# Redesigning an antibody Fv against a Bacteroidota DUF4286 protein

The starting design was an antibody Fv set against the strands and a neighboring helical stretch of a DUF4286 domain-containing protein from Bacteroidota. Nobody measured binding; all structures and outcomes here were computed.

Target: MIIYNVTVKVESDIADEWVSWMKKEHMPDLMTTGLFTDSRLCRLLEQDELEGRTYVAQYFCNSIDDYNRYISDHAQGMRDKGFARFGNKFIAFRTIMEIE

Starting design: VH: DVQLQESGPSLVKPSQTLSLTCSVTGDSVRIHFWSWIRKFPGNRLEYMGYVLSKRVTFYNPSLKSRISITRDTSKNQYYLDLNSVTTEDTATYYCANDQLSYWGQGTLVTVSA VL: DIVLTQSPATLSVTPGNSVSLSCRASQSVLDELHWYQQKSHESPRLLIKFASTLESGIPSRFSGSGSGTDFTLSINSVETEDFGMYFCQQGFMLPLTFGGGTKLEIK

Structure prediction before any mutation:
Amino acid sequence: MIIYNVTVKVESDIADEWVSWMKKEHMPDLMTTGLFTDSRLCRLLEQDELEGRTYVAQYFCNSIDDYNRYISDHAQGMRDKGFARFGNKFIAFRTIMEIE
Amino acid sequence: DVQLQESGPSLVKPSQTLSLTCSVTGDSVRIHFWSWIRKFPGNRLEYMGYVLSKRVTFYNPSLKSRISITRDTSKNQYYLDLNSVTTEDTATYYCANDQLSYWGQGTLVTVSA
Amino acid sequence: DIVLTQSPATLSVTPGNSVSLSCRASQSVLDELHWYQQKSHESPRLLIKFASTLESGIPSRFSGSGSGTDFTLSINSVETEDFGMYFCQQGFMLPLTFGGGTKLEIK
Repeated sequence: MIIYNVTVKVESDIADEWVSWMKKEHMPDLMTTGLFTDSRLCRLLEQDELEGRTYVAQYFCNSIDDYNRYISDHAQGMRDKGFARFGNKFIAFRTIMEIE
Repeated sequence: DVQLQESGPSLVKPSQTLSLTCSVTGDSVRIHFWSWIRKFPGNRLEYMGYVLSKRVTFYNPSLKSRISITRDTSKNQYYLDLNSVTTEDTATYYCANDQLSYWGQGTLVTVSA
Repeated sequence: DIVLTQSPATLSVTPGNSVSLSCRASQSVLDELHWYQQKSHESPRLLIKFASTLESGIPSRFSGSGSGTDFTLSINSVETEDFGMYFCQQGFMLPLTFGGGTKLEIK
């Protein structure tokens, strides 16, 4: 089981809109690809939120091949949608993890 | 505009801790992952890690047992501590913003007996 | 780690001619590939972000192209101030990584 893990810092003034967009549009769009079996969105607690909020989005795949297909076929379009909507008011770092 | 400047010793003995400060000036950036990068002799660049907050950091696995990156928001500074240095840690050290679009001037640190 | 392989290692060019520098990633980085110039005794200078977006203040003779694993930096009509090192950097996956560099030198 593979987790595509995305850590996102989001400016405070767009954070509520960003969370709503993630839950109602973006994460469902990723799930519709058929390459992920589950997803979750978490807010990191105990953070200095003066300059923004920190969230973690996790997408679960059955295999590294499904992850690689997502990256190859869908990821650019999904990232472009977020950039078109929110510009540079969020920044993301990605890690790929395997459930032991 | 964000401006960054490294400060600290230029010479450190083996087995000691290398400690550097990055002073940040300019308007508050909207998103703050503050990074350290080093350039070895021979032009190889290595991303060392970032600090977002006390509990949210990333350290390159090659360094994670020896590296600590911390931040003091009241001084608008962040710091690099690299423990147990060897001559292989001789490099020019840079601080940079999260997108690596603003870099400090760099500080050469030599590790020598 | 995502390995970035730059070629050629050294590129000799007469000012006024055009050149292309290659960067290849060991796996897809989407468009999150950035190009830097570094001259002697200076810090890296961002030229191109997100594969093809010119950074503010950078001359228009610089351009970038590519996506996924294969990226190109082009310099149209090289000027004497363009000589130095060029690095690609991927911003897609931690740890962030840099290519080994291409040295652009006068022919």

Numbering is sequential along each chain. The heavy-chain loops gathered around target Lys9, Ile91 and Phe93. The light-chain loops covered the target's helical surface from Ile71 to Arg79 and its strand around Arg94.

## 1. Light-chain F50L and L94I

The F50L/L94I variant, set against the start, was predicted to be a roughly equivalent binder. In CDR-L2, Leu50 gave up most of phenylalanine's contact with target Arg79. In CDR-L3, Ile94 still lay against target Phe93 and Thr95 and kept the backbone hydrogen bond to Arg94. The start remained the working design.

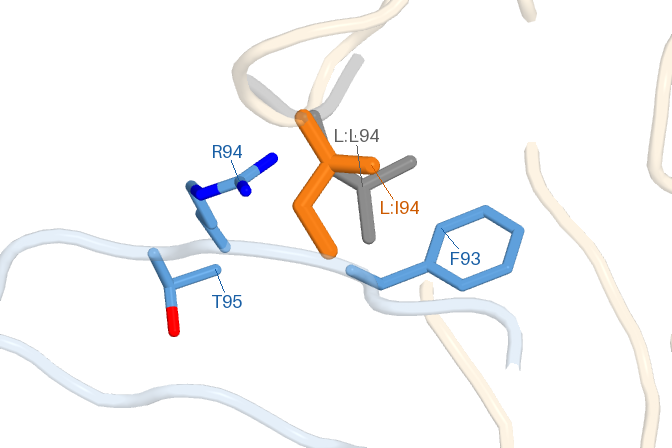
Light-chain L94I, with the old side chain gray, the new one orange, and target Phe93, Arg94 and Thr95 blue. The close-ups each come from a single predicted structure, whose polar contacts are dashed; a bond that most other predictions lack is treated as absent in the text.

## 2. Heavy-chain L52V and light-chain F92Y

With L52V and F92Y together, the modelled complex weakened sharply. Heavy-chain Leu52 had rested on target Lys9 and Thr54, and light-chain Phe92 on target Ile71 and Arg94. The variant could not be placed reliably, so the cause stayed unclear. Both changes were dropped.

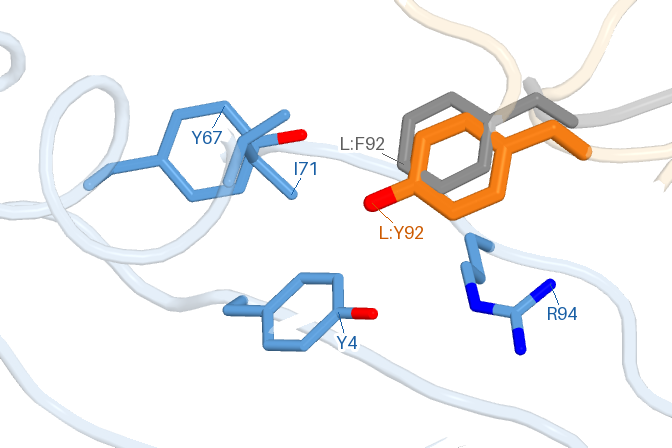
Light-chain F92Y with target Tyr4, Tyr67, Ile71 and Arg94.

## 3. Light-chain L96P

With L96P, the binder underperformed the working design in the prediction and was discarded. Leu96 in CDR-L3 had touched target Phe93. Proline may have removed that contact or distorted the loop, but no dependable structure emerged to check.

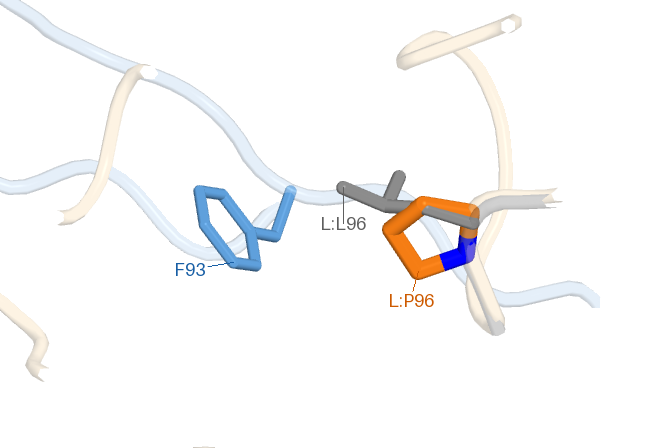
Light-chain L96P with target Phe93.

## 4. Light-chain F50R

F50R made the computed hold on the target tighter and was kept. The contacts did not explain why: a ring lying on target Arg79 became a like charge beside it, and light-chain Glu32 lost its salt bridge to target Arg94.

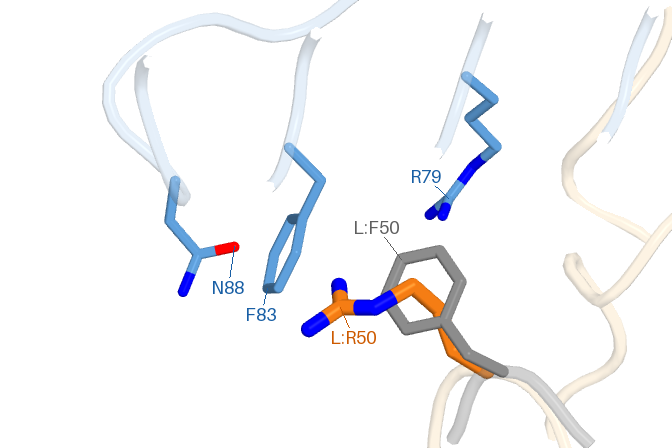
Light-chain F50R with target Arg79, Phe83 and Asn88.

## 5. Heavy-chain R30I and F33I

R30I and F33I within CDR-H1 had a roughly neutral influence on predicted binding and were not retained. Arg30, by then salt-bridged to target Asp48, became an isoleucine that only grazed target Glu11. Ile33 preserved the contacts with target Lys9, Ile91 and Phe93, suggesting that an aliphatic side chain could also serve there.

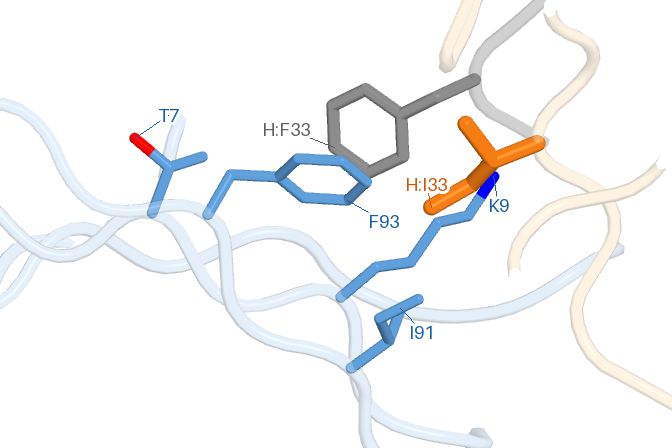
Heavy-chain F33I with target Thr7, Lys9, Ile91 and Phe93.

## 6. Light-chain F92Q

For the F92Q variant, binding was expected to persist about unchanged. Glutamine traded packing against target Ile71 and Arg94 for hydrogen bonds to Tyr67 and Arg79. Meanwhile, light-chain Asp31 and Glu32 lost their salt bridges to target Arg79. Gains and losses may have cancelled, and the working design kept phenylalanine.

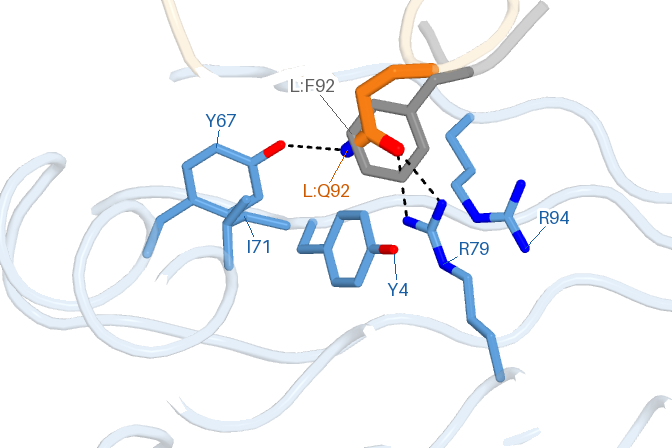
Light-chain F92Q with target Tyr67, Ile71, Arg79 and Arg94.

## 7. Heavy-chain I31W and light-chain S28N

The I31W/S28N variant was modelled as about equal to the working design. Heavy-chain Trp31 still met target Glu51 but lacked isoleucine's backbone hydrogen bond to target Lys9, while light-chain Asn28 made fuller contact with target Ile71 than serine had. Neither was carried forward.

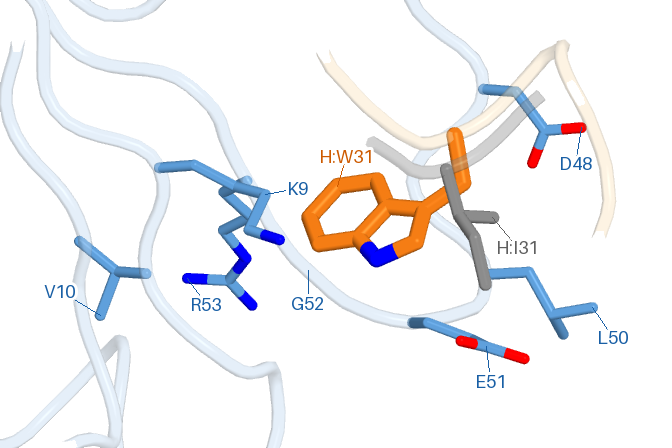
Heavy-chain I31W with target Lys9, Asp48, Leu50 and Glu51.

## 8. Heavy-chain I31H and D98E

Owing to I31H and D98E, the predicted complex strengthened, and both were kept. His31 retained the backbone bond to target Lys9 and touched target Leu50 as well as Glu51. In CDR-H3, Glu98 stayed on target Ile91 and formed a salt bridge to Lys9, plausibly through its longer reach. Heavy-chain His32 also gained a hydrogen bond to that lysine. Neither change was tested alone.

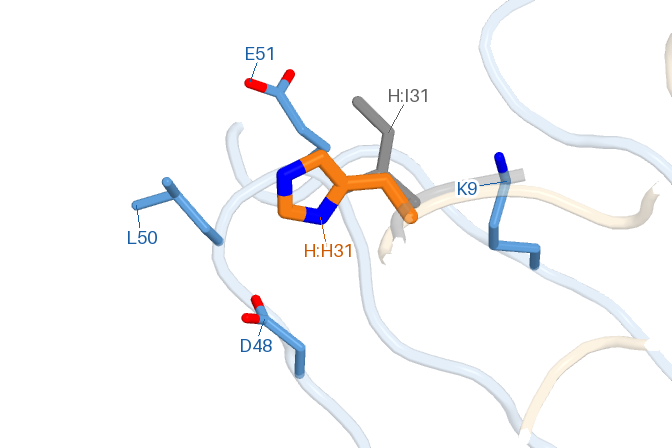
Heavy-chain I31H with target Lys9, Asp48, Leu50 and Glu51.

## 9. Light-chain L94M

The L94M binder was predicted to underperform the working design and was set aside. Methionine kept the backbone bond to target Arg94 and the contact with Phe93, but lost Thr95. Leucine and isoleucine had both reached that threonine, so a branched side chain probably fitted better.

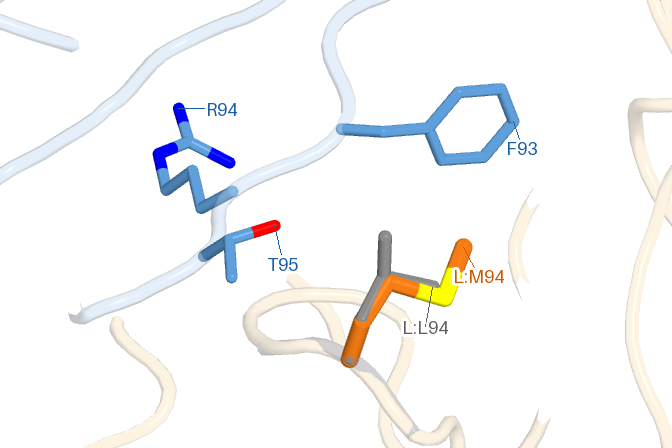
Light-chain L94M with target Phe93, Arg94 and Thr95.

## 10. Heavy-chain S53R and light-chain L30E

S53R and L30E left the computed hold far looser and were rejected. Heavy-chain Ser53 had hydrogen-bonded to target Gln47, and light-chain Leu30 had leaned on target Ala75 and Gln76. Bulk at the first site or charge at the second could have been responsible, but the variant's placement was too uncertain to tell.

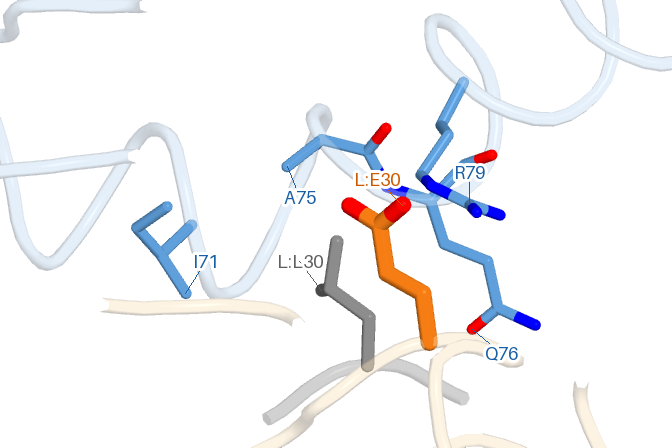
Light-chain L30E with target Ile71, Ala75, Gln76 and Arg79.

## 11. Heavy-chain R55Y and F58Y

R55Y and F58Y within CDR-H2 had little influence on modelled binding and were not adopted. Before and after, position 55 only brushed target Glu46, and position 58 target Thr95, so there was probably little to gain or lose.

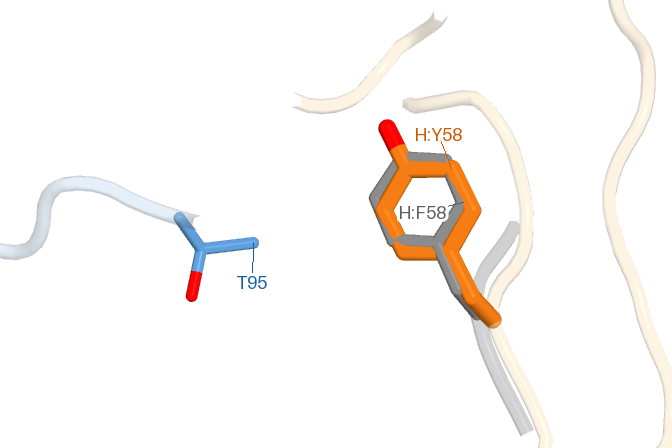
Heavy-chain F58Y with target Thr95.

## 12. Heavy-chain Q99R

For the Q99R variant, predicted binding improved, and it became the working design. Glutamine in CDR-H3 had scarcely reached target Ile91. Arginine lay against it and hydrogen-bonded to the backbone of target Asn88 and Phe90. A long side chain tipped with donors suits exposed carbonyls, which likely explained the gain.

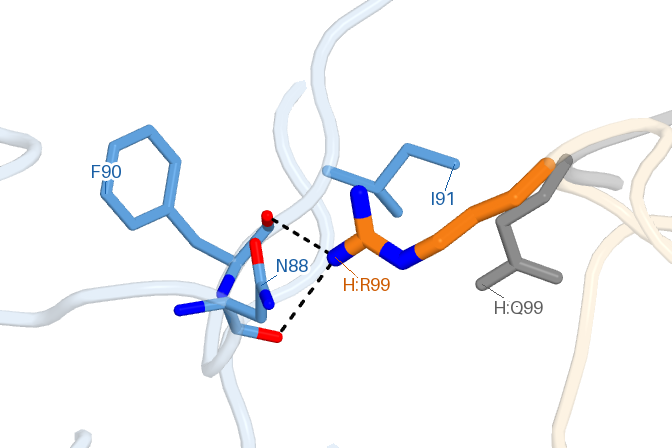
Heavy-chain Q99R with target Asn88, Phe90 and Ile91.

## 13. Heavy-chain H31Y and light-chain F92Q

The H31Y/F92Q variant, set against the working design, was a stronger predicted binder, and both changes stayed. Heavy-chain Tyr31 kept histidine's contacts and extended to target Asp48. Light-chain Gln92 exchanged phenylalanine's packing for a hydrogen bond to target Arg79, which lost its salt bridges to light-chain Asp31 and Glu32 but also its closeness to light-chain Arg50. F92Q alone had been neutral, hinting at the tyrosine, though that was in a different background.

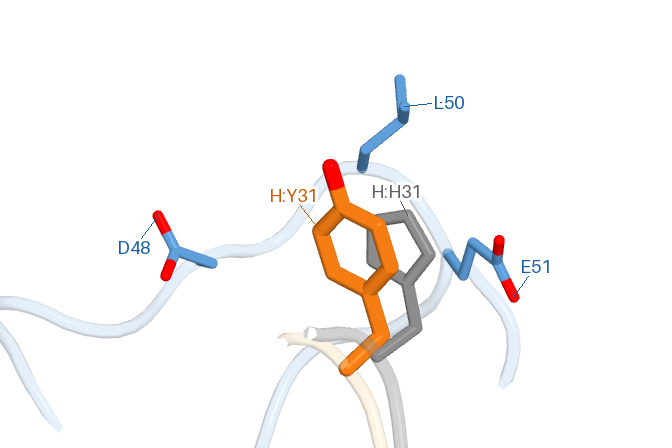
Heavy-chain H31Y with target Asp48, Leu50 and Glu51.

## 14. Heavy-chain Y31K

Owing to Y31K, the modelled complex weakened, so tyrosine stayed. Although this target loop is acidic, lysine kept its contact with Glu51 while losing Asp48 and Leu50. Heavy-chain His32 and Glu98 also lost their bonds to target Lys9. Covering the loop apparently mattered more than complementing its charge.

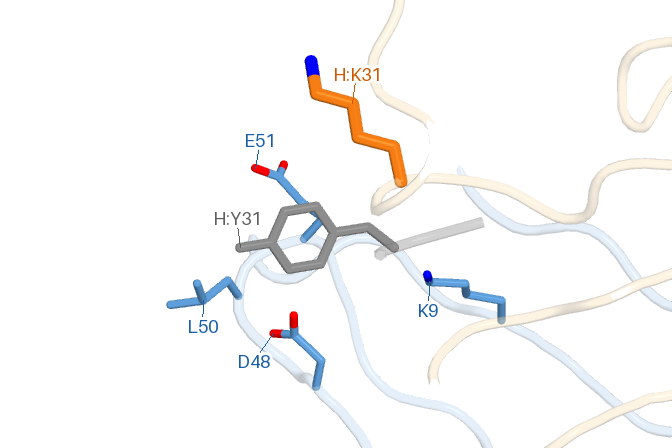
Heavy-chain Y31K with target Lys9, Asp48, Leu50 and Glu51.

## 15. Light-chain E32W

With E32W, the binder fell far short of the working design in the prediction, and the change was dropped. Glu32 in CDR-L1 had only skimmed target Arg79, whereas tryptophan rested against it, so the contacts did not account for the loss. Added bulk or removal of a negative charge near several arginines were possible causes.

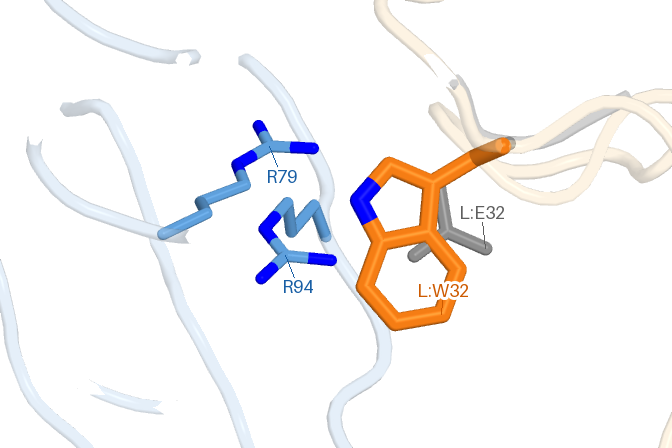
Light-chain E32W with target Arg79 and Arg94.

## The final design and what this target wants

Variant 13 was the overall best, with far better predicted binding than the start. It carried heavy-chain I31Y, D98E and Q99R, plus light-chain F50R and F92Q.

Final design: VH: DVQLQESGPSLVKPSQTLSLTCSVTGDSVRYHFWSWIRKFPGNRLEYMGYVLSKRVTFYNPSLKSRISITRDTSKNQYYLDLNSVTTEDTATYYCANERLSYWGQGTLVTVSA VL: DIVLTQSPATLSVTPGNSVSLSCRASQSVLDELHWYQQKSHESPRLLIKRASTLESGIPSRFSGSGSGTDFTLSINSVETEDFGMYFCQQGQMLPLTFGGGTKLEIK

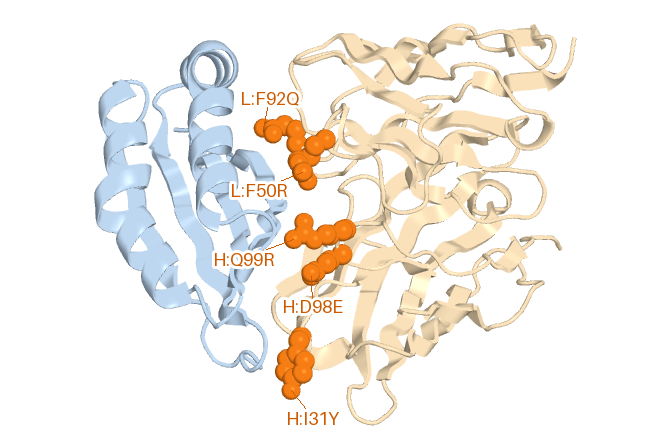
The final complex, with the target pale blue, the binder pale orange and side chains that differ from the start as orange spheres.

On the heavy-chain side, the predictions favored tyrosine at 31 across the target's Asp48–Glu51 loop, glutamate at 98 reaching target Lys9, and arginine at 99 bonding to the target backbone. Of those three gains, only the arginine's came from a single change. Hydrophobic residues at heavy-chain 33 and light-chain 94 and 96 covered target Phe93, with a branched side chain preferred at 94. Near the target's helical surface, light-chain 50 favored arginine, which ended up against target Phe83, while light-chain 92 accepted phenylalanine or glutamine.

The predictions disfavored lysine at heavy-chain 31 and, in the light chain, tryptophan at 32, methionine at 94 and proline at 96. They also weighed strongly against two pairs: heavy-chain L52V with light-chain F92Y, and heavy-chain S53R with light-chain L30E.